# Mutating a nanobody against a Wenjunlia tyrosinilytica methyltransferase

The target is a methyltransferase family protein from Wenjunlia tyrosinilytica.

Target sequence: MKPDAVTTAGDAKGQTATSFAPEASDADPPSPNAIFELTSAYRASRVLTAAVELDLFGMLAAGPAGEERIREELGLHPRGAGDFLDALVVLGLLERADGEYRNSPLSARYLDRGQPTYLGGCAELSASTVFPAWARLTTALRTGEPQVEPPSDDTRGRIRQEDPDRFRRFLSSMDAVNGRLAEELARCVDWSRYG

Starting nanobody, numbered sequentially along the chain: DVQLVESGGGLVQPGGSLRLSCAASGDLGLILAIGWYRQAPGKQRELVATIRLVGGPKYADSVKGRFTISRDNAKNTVYLQMNSLRPEDTAVYYCNAIVLGDFVSLYDYWGQGTLVTVSS

Here is the predicted structure of the unmutated complex.
Amino acid sequence: MKPDAVTTAGDAKGQTATSFAPEASDADPPSPNAIFELTSAYRASRVLTAAVELDLFGMLAAGPAGEERIREELGLHPRGAGDFLDALVVLGLLERADGEYRNSPLSARYLDRGQPTYLGGCAELSASTVFPAWARLTTALRTGEPQVEPPSDDTRGRIRQEDPDRFRRFLSSMDAVNGRLAEELARCVDWSRYG
Amino acid sequence: DVQLVESGGGLVQPGGSLRLSCAASGDLGLILAIGWYRQAPGKQRELVATIRLVGGPKYADSVKGRFTISRDNAKNTVYLQMNSLRPEDTAVYYCNAIVLGDFVSLYDYWGQGTLVTVSS
């Protein structure tokens, strides 16, 4: 099977038609691509966490859907929606057939809120709290201080009031994940202030 | 941009081996999948093997056990080791990379292709 979801045309760079050109020698300087991959690595995580924030996998738990229906249900602008969904297919989080998307086995097990193995609460926390804290890593290294604003009692109450299901999903994800991961998350968030 | 330069094609006897190389370069950053497709005369382009960021190597059924895809991160080069070649493996082999760019733009890059001929 060809990867149908990713056959969209991109620019073929102006490489000459030299099918038998000599292989590049080992004397060439090392490629900078490892650096570019490291600096861009967050993009795949943001695609995953955006899909979780949108509840895309929960929507698709009811059955496959085409792009138009997904856009309508989730309030997505047409610009970029197709590429977003196709990126999820290439990442192995969705499958595409006959113009429709469905959850992959991986997403159906771990990103569908109806499953006891749901891990999407960790993805939601990553997007809202952990990524911003990591964006301040240089400051943390220079000061030795956590870079996450501790939530006030008002902030905790507002989070529960505004999205109690999100808070419940986070707690369920902590229960499903080893306590060591919870300790790693606690280093970025001062849980002692949450009680 | 990702730029793909293929090499290693040629004429080989049935049962022989070839190694294709695809040197990837550019500054776009995140490659979600990189690998090889082929197109025989009169046929549609088909997947041969790809290395996915998530999930690792994937092979067409017709080449499993005979072909091995690998990547040298230091050289940013993807290899296709083709063993036990058959006349039906005769095709133009294309390197393909799927790259996630800014603002969730998905780019599908192709090399120019390298001809592999397996003559009986």

All structures and binding outcomes here are computer predictions, not measurements.

## 1. G26M and L53E

In the model, G26M with L53E seems to diminish affinity. In the starting nanobody, G26 (CDR1) only grazes target F36, and L53 (CDR2) grazes target A44 and L91. The mutant cannot be placed reliably, which such faint contacts do little to explain. The starting sequence remains the working design.

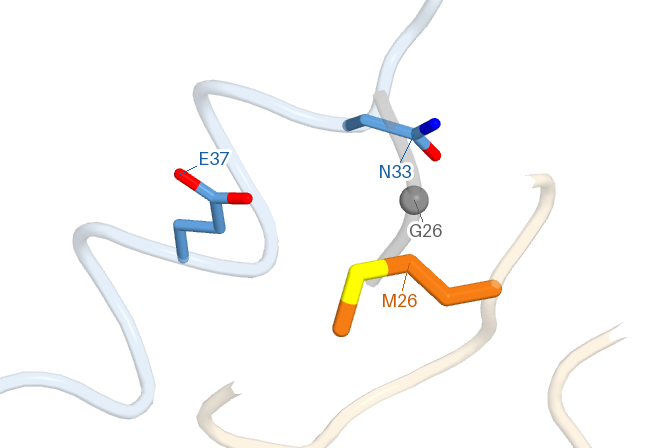
G26M near target N33 and E37, with the old side chain gray, the new one orange and target residues blue. The close-ups each come from a single predicted structure, whose polar contacts are dashed; the text goes by what most predictions agree on, which may be fewer bonds.

## 2. V54N and V104R

In silico, the V54N/V104R mutant's affinity declines sharply relative to the working design. V54 (CDR2) rests against target L91 and V104 (CDR3) against target F84, and the mutant has no dependable placement. Polar side chains probably suit these hydrophobic partners poorly, so the valines stay.

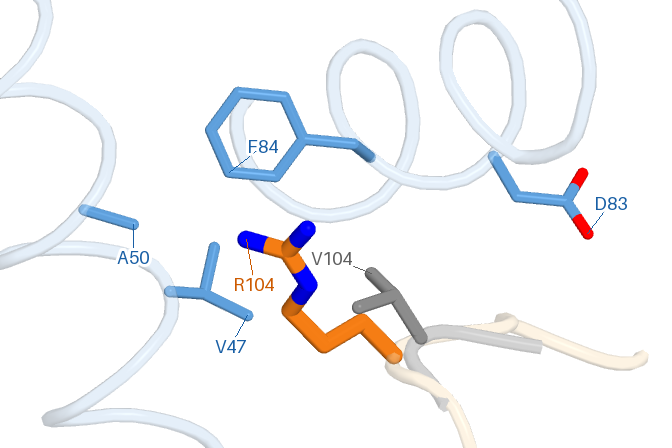
V104R laid onto the earlier design's pose, with target V47, A50, D83 and F84.

## 3. L30Q and V104I

With L30Q and V104I, predicted binding goes up. L30 (CDR1) lies against target S40, A41 and A44. Q30 keeps these contacts, adds R43, and hydrogen-bonds to the target backbone at A41, R43 and A44, while its own backbone bonds to S40. Glutamine's amide can both donate and accept hydrogen bonds, which leucine's side chain cannot.

I104, one carbon larger than valine, still meets target F84, and the nanobody settles a little differently. The new bonds are an appealing explanation, but either mutation may contribute. This mutant becomes the working design.

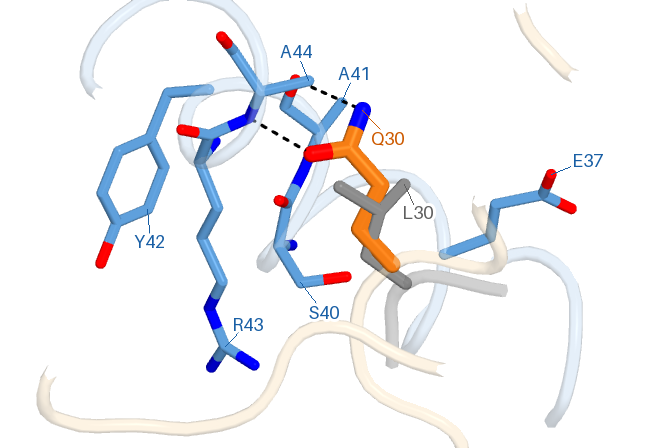
L30Q with target E37, S40, A41, Y42, R43 and A44.

## 4. D27E and L32V

D27E with L32V is predicted to be strongly unfavorable. In CDR1, E27 makes fuller contact with target F36 than D27 does, but the shorter V32 keeps only target V90 and L91, losing the A87 contact that L32 makes.

The nanobody moves, gaining contacts with target N33, L91 and G92, while its L106 loses both contact and a backbone hydrogen bond with target D83. Gains elsewhere apparently cannot repay these losses, and both mutations are dropped.

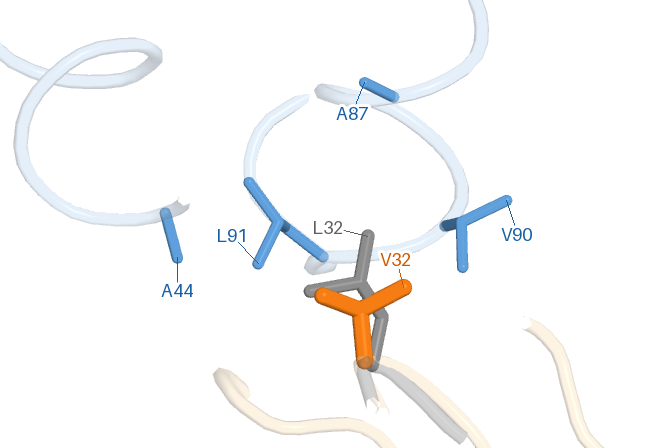
L32V with target A44, A87, V90 and L91.

## 5. V54Y and L106P

V54Y with L106P seems to cut predicted affinity severely. Y54 still meets target L91, and P106 (CDR3) still meets target D83, D86 and A87. Proline has no backbone NH, however, and the backbone hydrogen bond from position 106 to D83 disappears, a plausible cost. The nanobody's S105 bonds to D83 instead, and its L32 loses target A87. The working design stands.

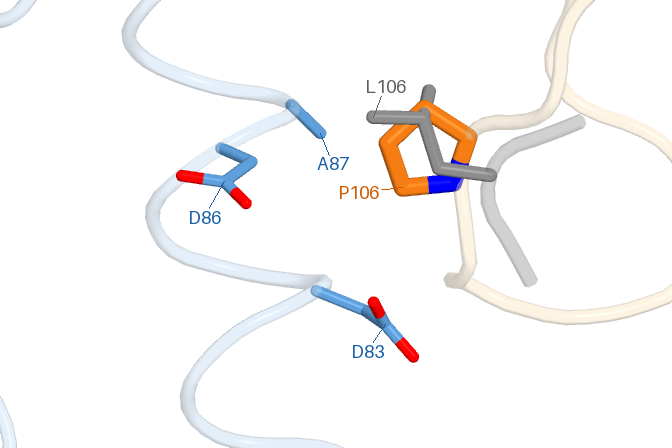
L106P with target D83, D86 and A87.

## 6. Q30V and L100Q

The Q30V/L100Q mutant's computed affinity falls far below the working design's. Valine cannot make Q30's side-chain hydrogen bonds to the target backbone. L100 (CDR3) lies along target R43 and bonds to it through its backbone, and glutamine may be a poorer partner for arginine's hydrocarbon stem. The model finds no trustworthy arrangement, and neither mutation is kept.

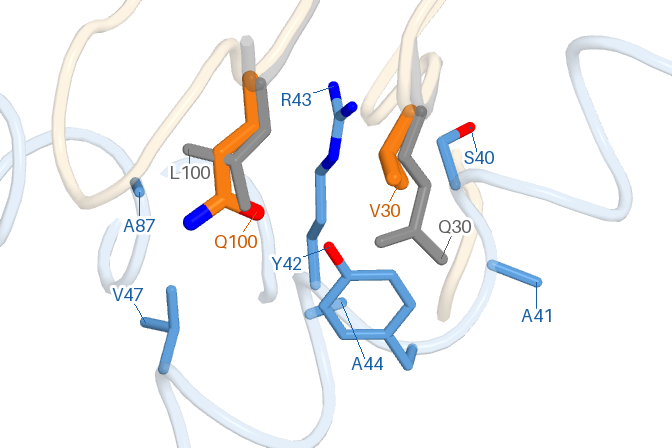
Q30V and L100Q laid onto the earlier design's pose, with target S40 to A44, V47 and A87.

## 7. L32R and I104G

Under L32R and I104G, predicted binding goes down steeply. Arginine brings a charge to the nonpolar patch of target A87, V90 and L91 that L32 covers, and glycine removes the side chain that meets target F84. Either could explain why the mutant has no reliable placement, and it is set aside.

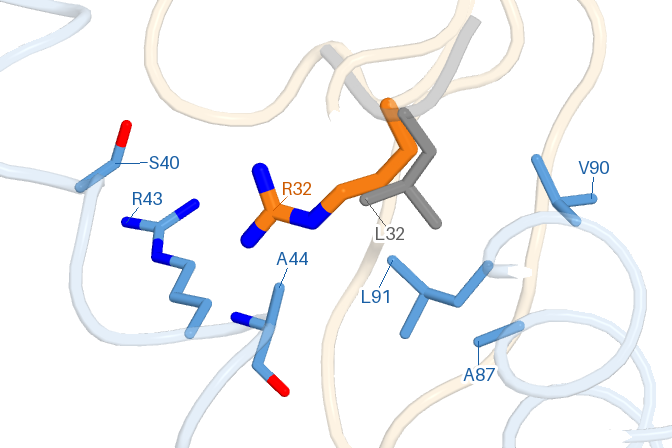
L32R laid onto the earlier design's pose, with target S40, R43, A44, A87, V90 and L91.

## 8. G29P and L53G

G29P with L53G is very unfavorable in the prediction. G29 (CDR1) hydrogen-bonds to target S40 through its backbone, which proline would stiffen and deprive of its NH. L53 only brushes the target but may help shape CDR2. The mutant's position is uncertain, and both original residues stay.

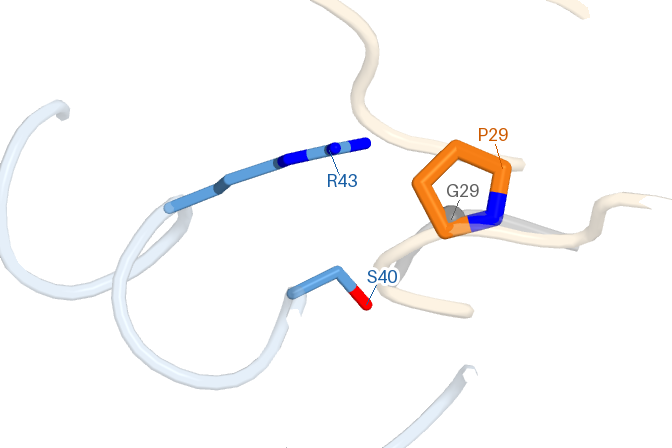
G29P laid onto the earlier design's pose, with target S40 and R43.

## 9. G29E and L100V

G29E with L100V seems to diminish modelled affinity greatly, and no credible complex emerges. Glutamate keeps a backbone NH at position 29 but adds bulk and charge beside target S40. Valine may be too short to follow target R43 as L100 does. The working design is unchanged.

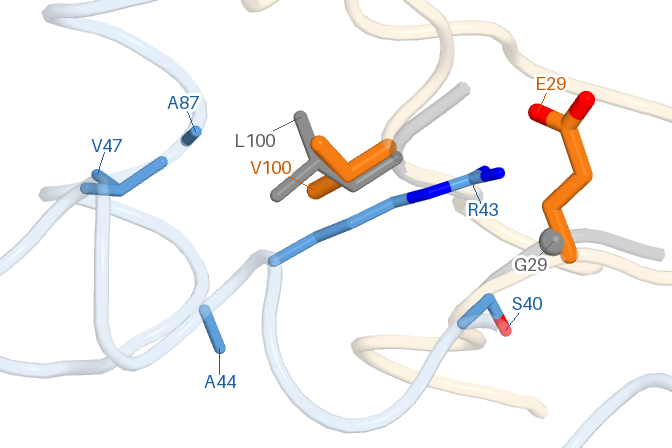
L100V and G29E laid onto the earlier design's pose, with target S40, R43, A44, V47 and A87.

## 10. G26I and G29A

In silico, G26I/G29A has much lower affinity than the working design. G26 skims target N33 and F36, G29 bonds to target S40, and without these glycines the model cannot settle on a placement. CDR1 may need backbone angles that glycine adopts most easily, though the two changes cannot be separated. Both are discarded.

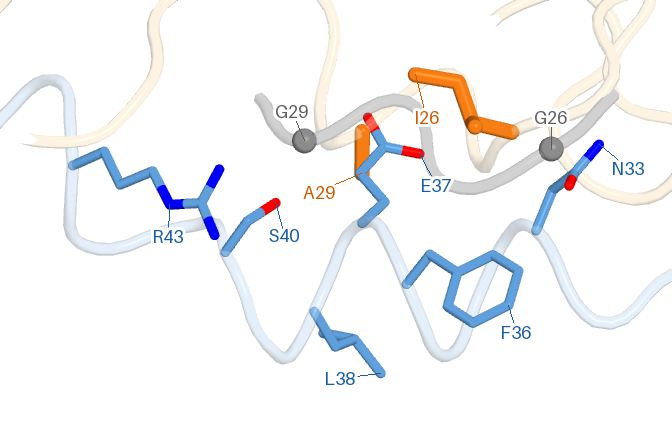
G29A and G26I laid onto the earlier design's pose, with target N33, F36, E37, L38, S40 and R43.

## 11. G29S and L106P

With G29S and L106P, expected binding drops a long way. S29 bonds to target S40 through its side chain in place of the backbone, while P106 loses target D83 and D86 and keeps only A87.

The nanobody shifts, and CDR2 gains contacts with target L91, G92 and L93. Meanwhile Q30 loses its bonds to the backbone of target R43 and A44, and framework R71 loses its salt bridge to target E37. As in mutant 4, more CDR2 contact does not appear to compensate, and the working design stays.

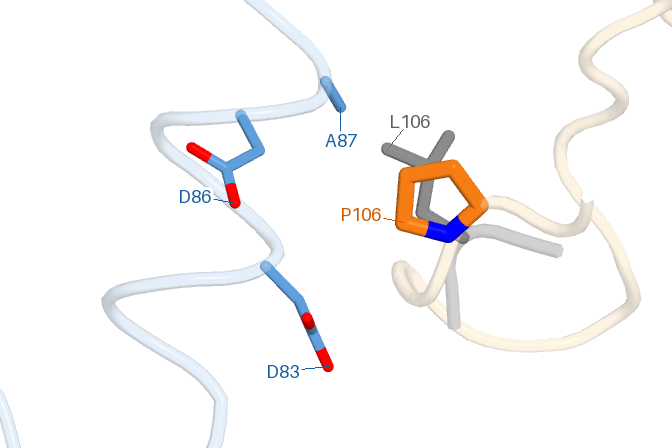
L106P with target D83, D86 and A87.

## 12. L32F and I104W

The model finds L32F with I104W highly unfavorable. F32 keeps target A87 and L91 but trades V90 for A44. W104 leaves target F84 and only skims G80 and D83, and the nanobody is displaced. Both residues remain hydrophobic, so size or shape is the likelier problem. Neither is carried forward.

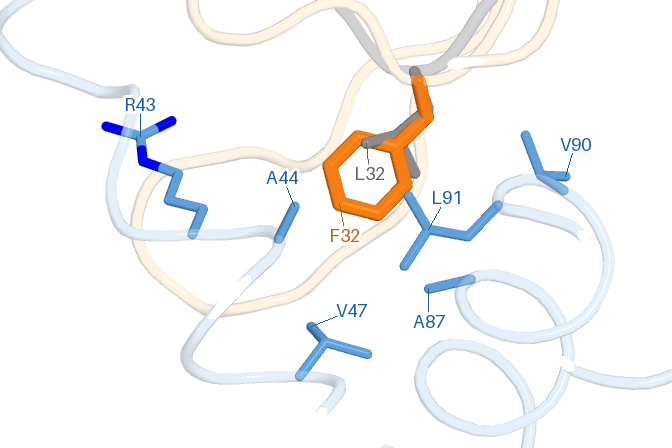
L32F with target R43, A44, V47, A87, V90 and L91.

## 13. A33I and L106Y

A33I with L106Y seems to weaken predicted affinity drastically. A33 (CDR1) makes only glancing contact with target V90, while L106 lies against target D83, D86 and A87. The larger replacements may crowd the interface, but with no reliable structure that is a guess. The mutant is dropped.

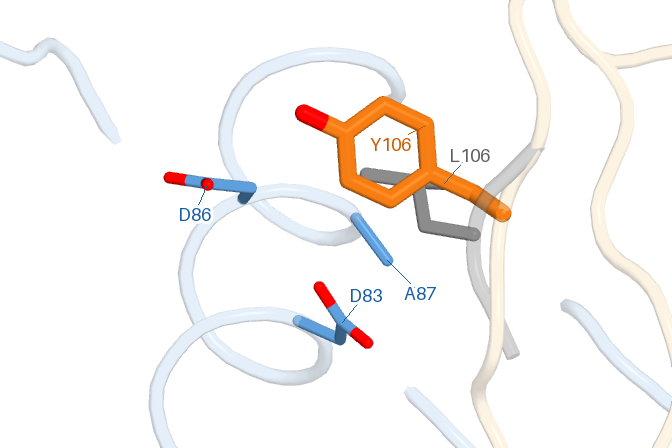
L106Y with target D83, D86 and A87.

## 14. L28H and G55L

The L28H/G55L mutant's computed affinity improves over the working design. Neither L28 (CDR1) nor G55 (CDR2) has a steady target contact. H28 now lies against target F36 and E37, where a polar ring could suit both an aromatic and an acidic neighbor, and L55 reaches target G92. The gain may come from extending the interface without giving up existing contacts. Both mutations enter the working design.

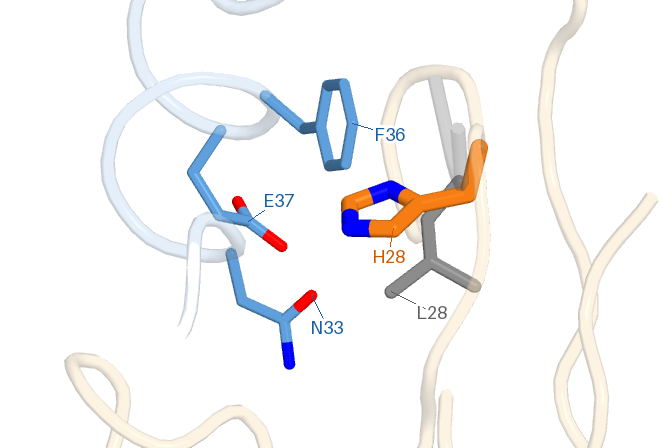
L28H with target N33, F36 and E37.

## 15. I98F and S105E

Predicted binding goes up with I98F and S105E. In CDR3, F98 meets target V90 as I98 does, and E105 grazes target D83 as S105 does. The nanobody repositions, with I104 losing a contact to target D83 and L106 losing target A87. Phenylalanine offers a broader nonpolar face, but the contacts do not explain the improvement. This mutant is the new working design.

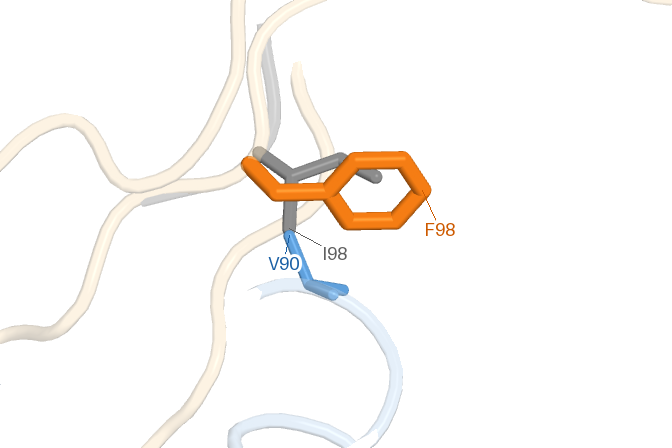
I98F with target V90.

## 16. G101I and D102Y

G101I with D102Y is predicted to be deeply unfavorable. Both CDR3 residues hold target R43, G101 by a backbone hydrogen bond and D102 by a salt bridge, whereas I101 and Y102 merely brush it. The nanobody moves, and Q30 loses its backbone bond to target S40. Releasing R43 probably accounts for much of the loss, and neither mutation is kept.

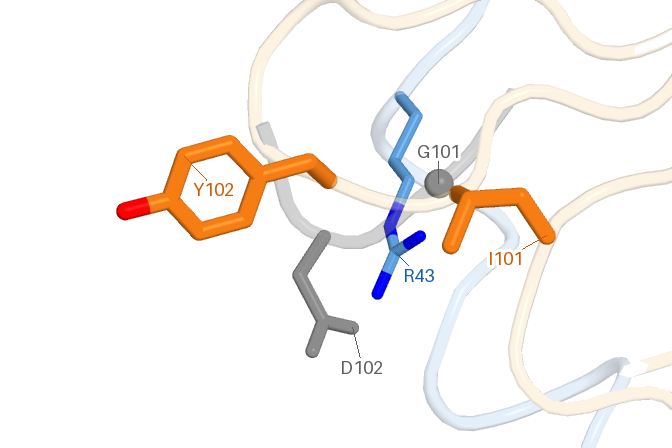
G101I and D102Y with target R43.

## 17. D102Q and L106Y

D102Q with L106Y seems to lower computed affinity substantially. Neutral Q102 loses the salt bridge and hardly reaches target R43. Y106 keeps the backbone bond to target D83 and the contacts with D83 and D86, and adds A87 and V90 as the nanobody shifts. The lost charge is a natural suspect, but tyrosine also appears in mutant 13 and may share the cost. The working design stands.

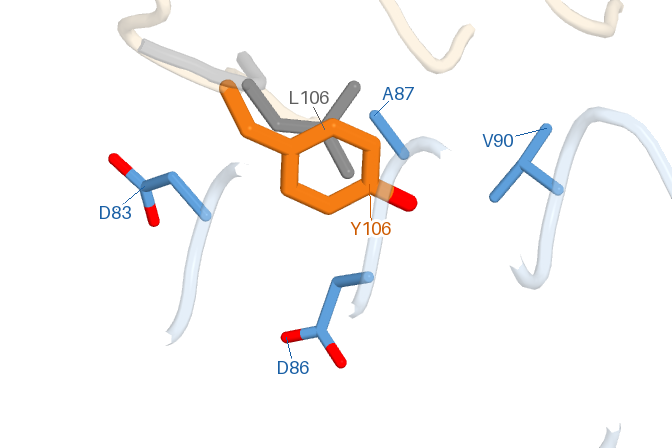
L106Y with target D83, D86, A87 and V90.

## What the target wants

The best design is mutant 15, carrying L28H, L30Q, G55L, I98F, V104I and S105E. Its interface is modelled with confidence, and it is predicted to bind far better than the start.

Final sequence: DVQLVESGGGLVQPGGSLRLSCAASGDHGQILAIGWYRQAPGKQRELVATIRLVLGPKYADSVKGRFTISRDNAKNTVYLQMNSLRPEDTAVYYCNAFVLGDFIELYDYWGQGTLVTVSS

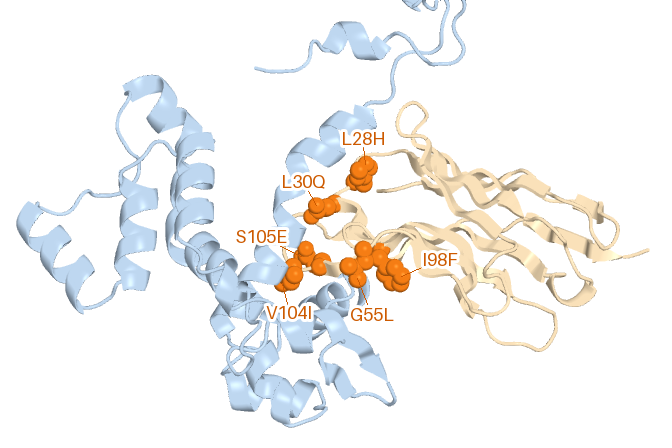
The final complex, with the target pale blue, the nanobody pale orange and side chains that differ from the start as orange spheres.

Because every mutant changes two residues, preferences at single positions are inferences. Along the target helix running through N33 to A44, the predictions favor a largely polar grip. The nanobody's Q30 bonds to the target backbone, and L100, G101 and acidic D102 hold R43. Its D27 and H28 cover F36, while framework R71 and N76 meet E37 and N33.

From target D83 to G92, they favor nonpolar side chains: L32 against A87, V90 and L91, F98 against V90, I104 against F84, and L55 against G92. L106 adds a backbone hydrogen bond to D83.

On the nanobody, the predictions argue against replacing glycine at 26, 29 or 101, removing the charge at 102, or putting proline or tyrosine at 106. They also disfavor charged, aromatic or much smaller residues at 32 and 104, where leucine and isoleucine appear to fit.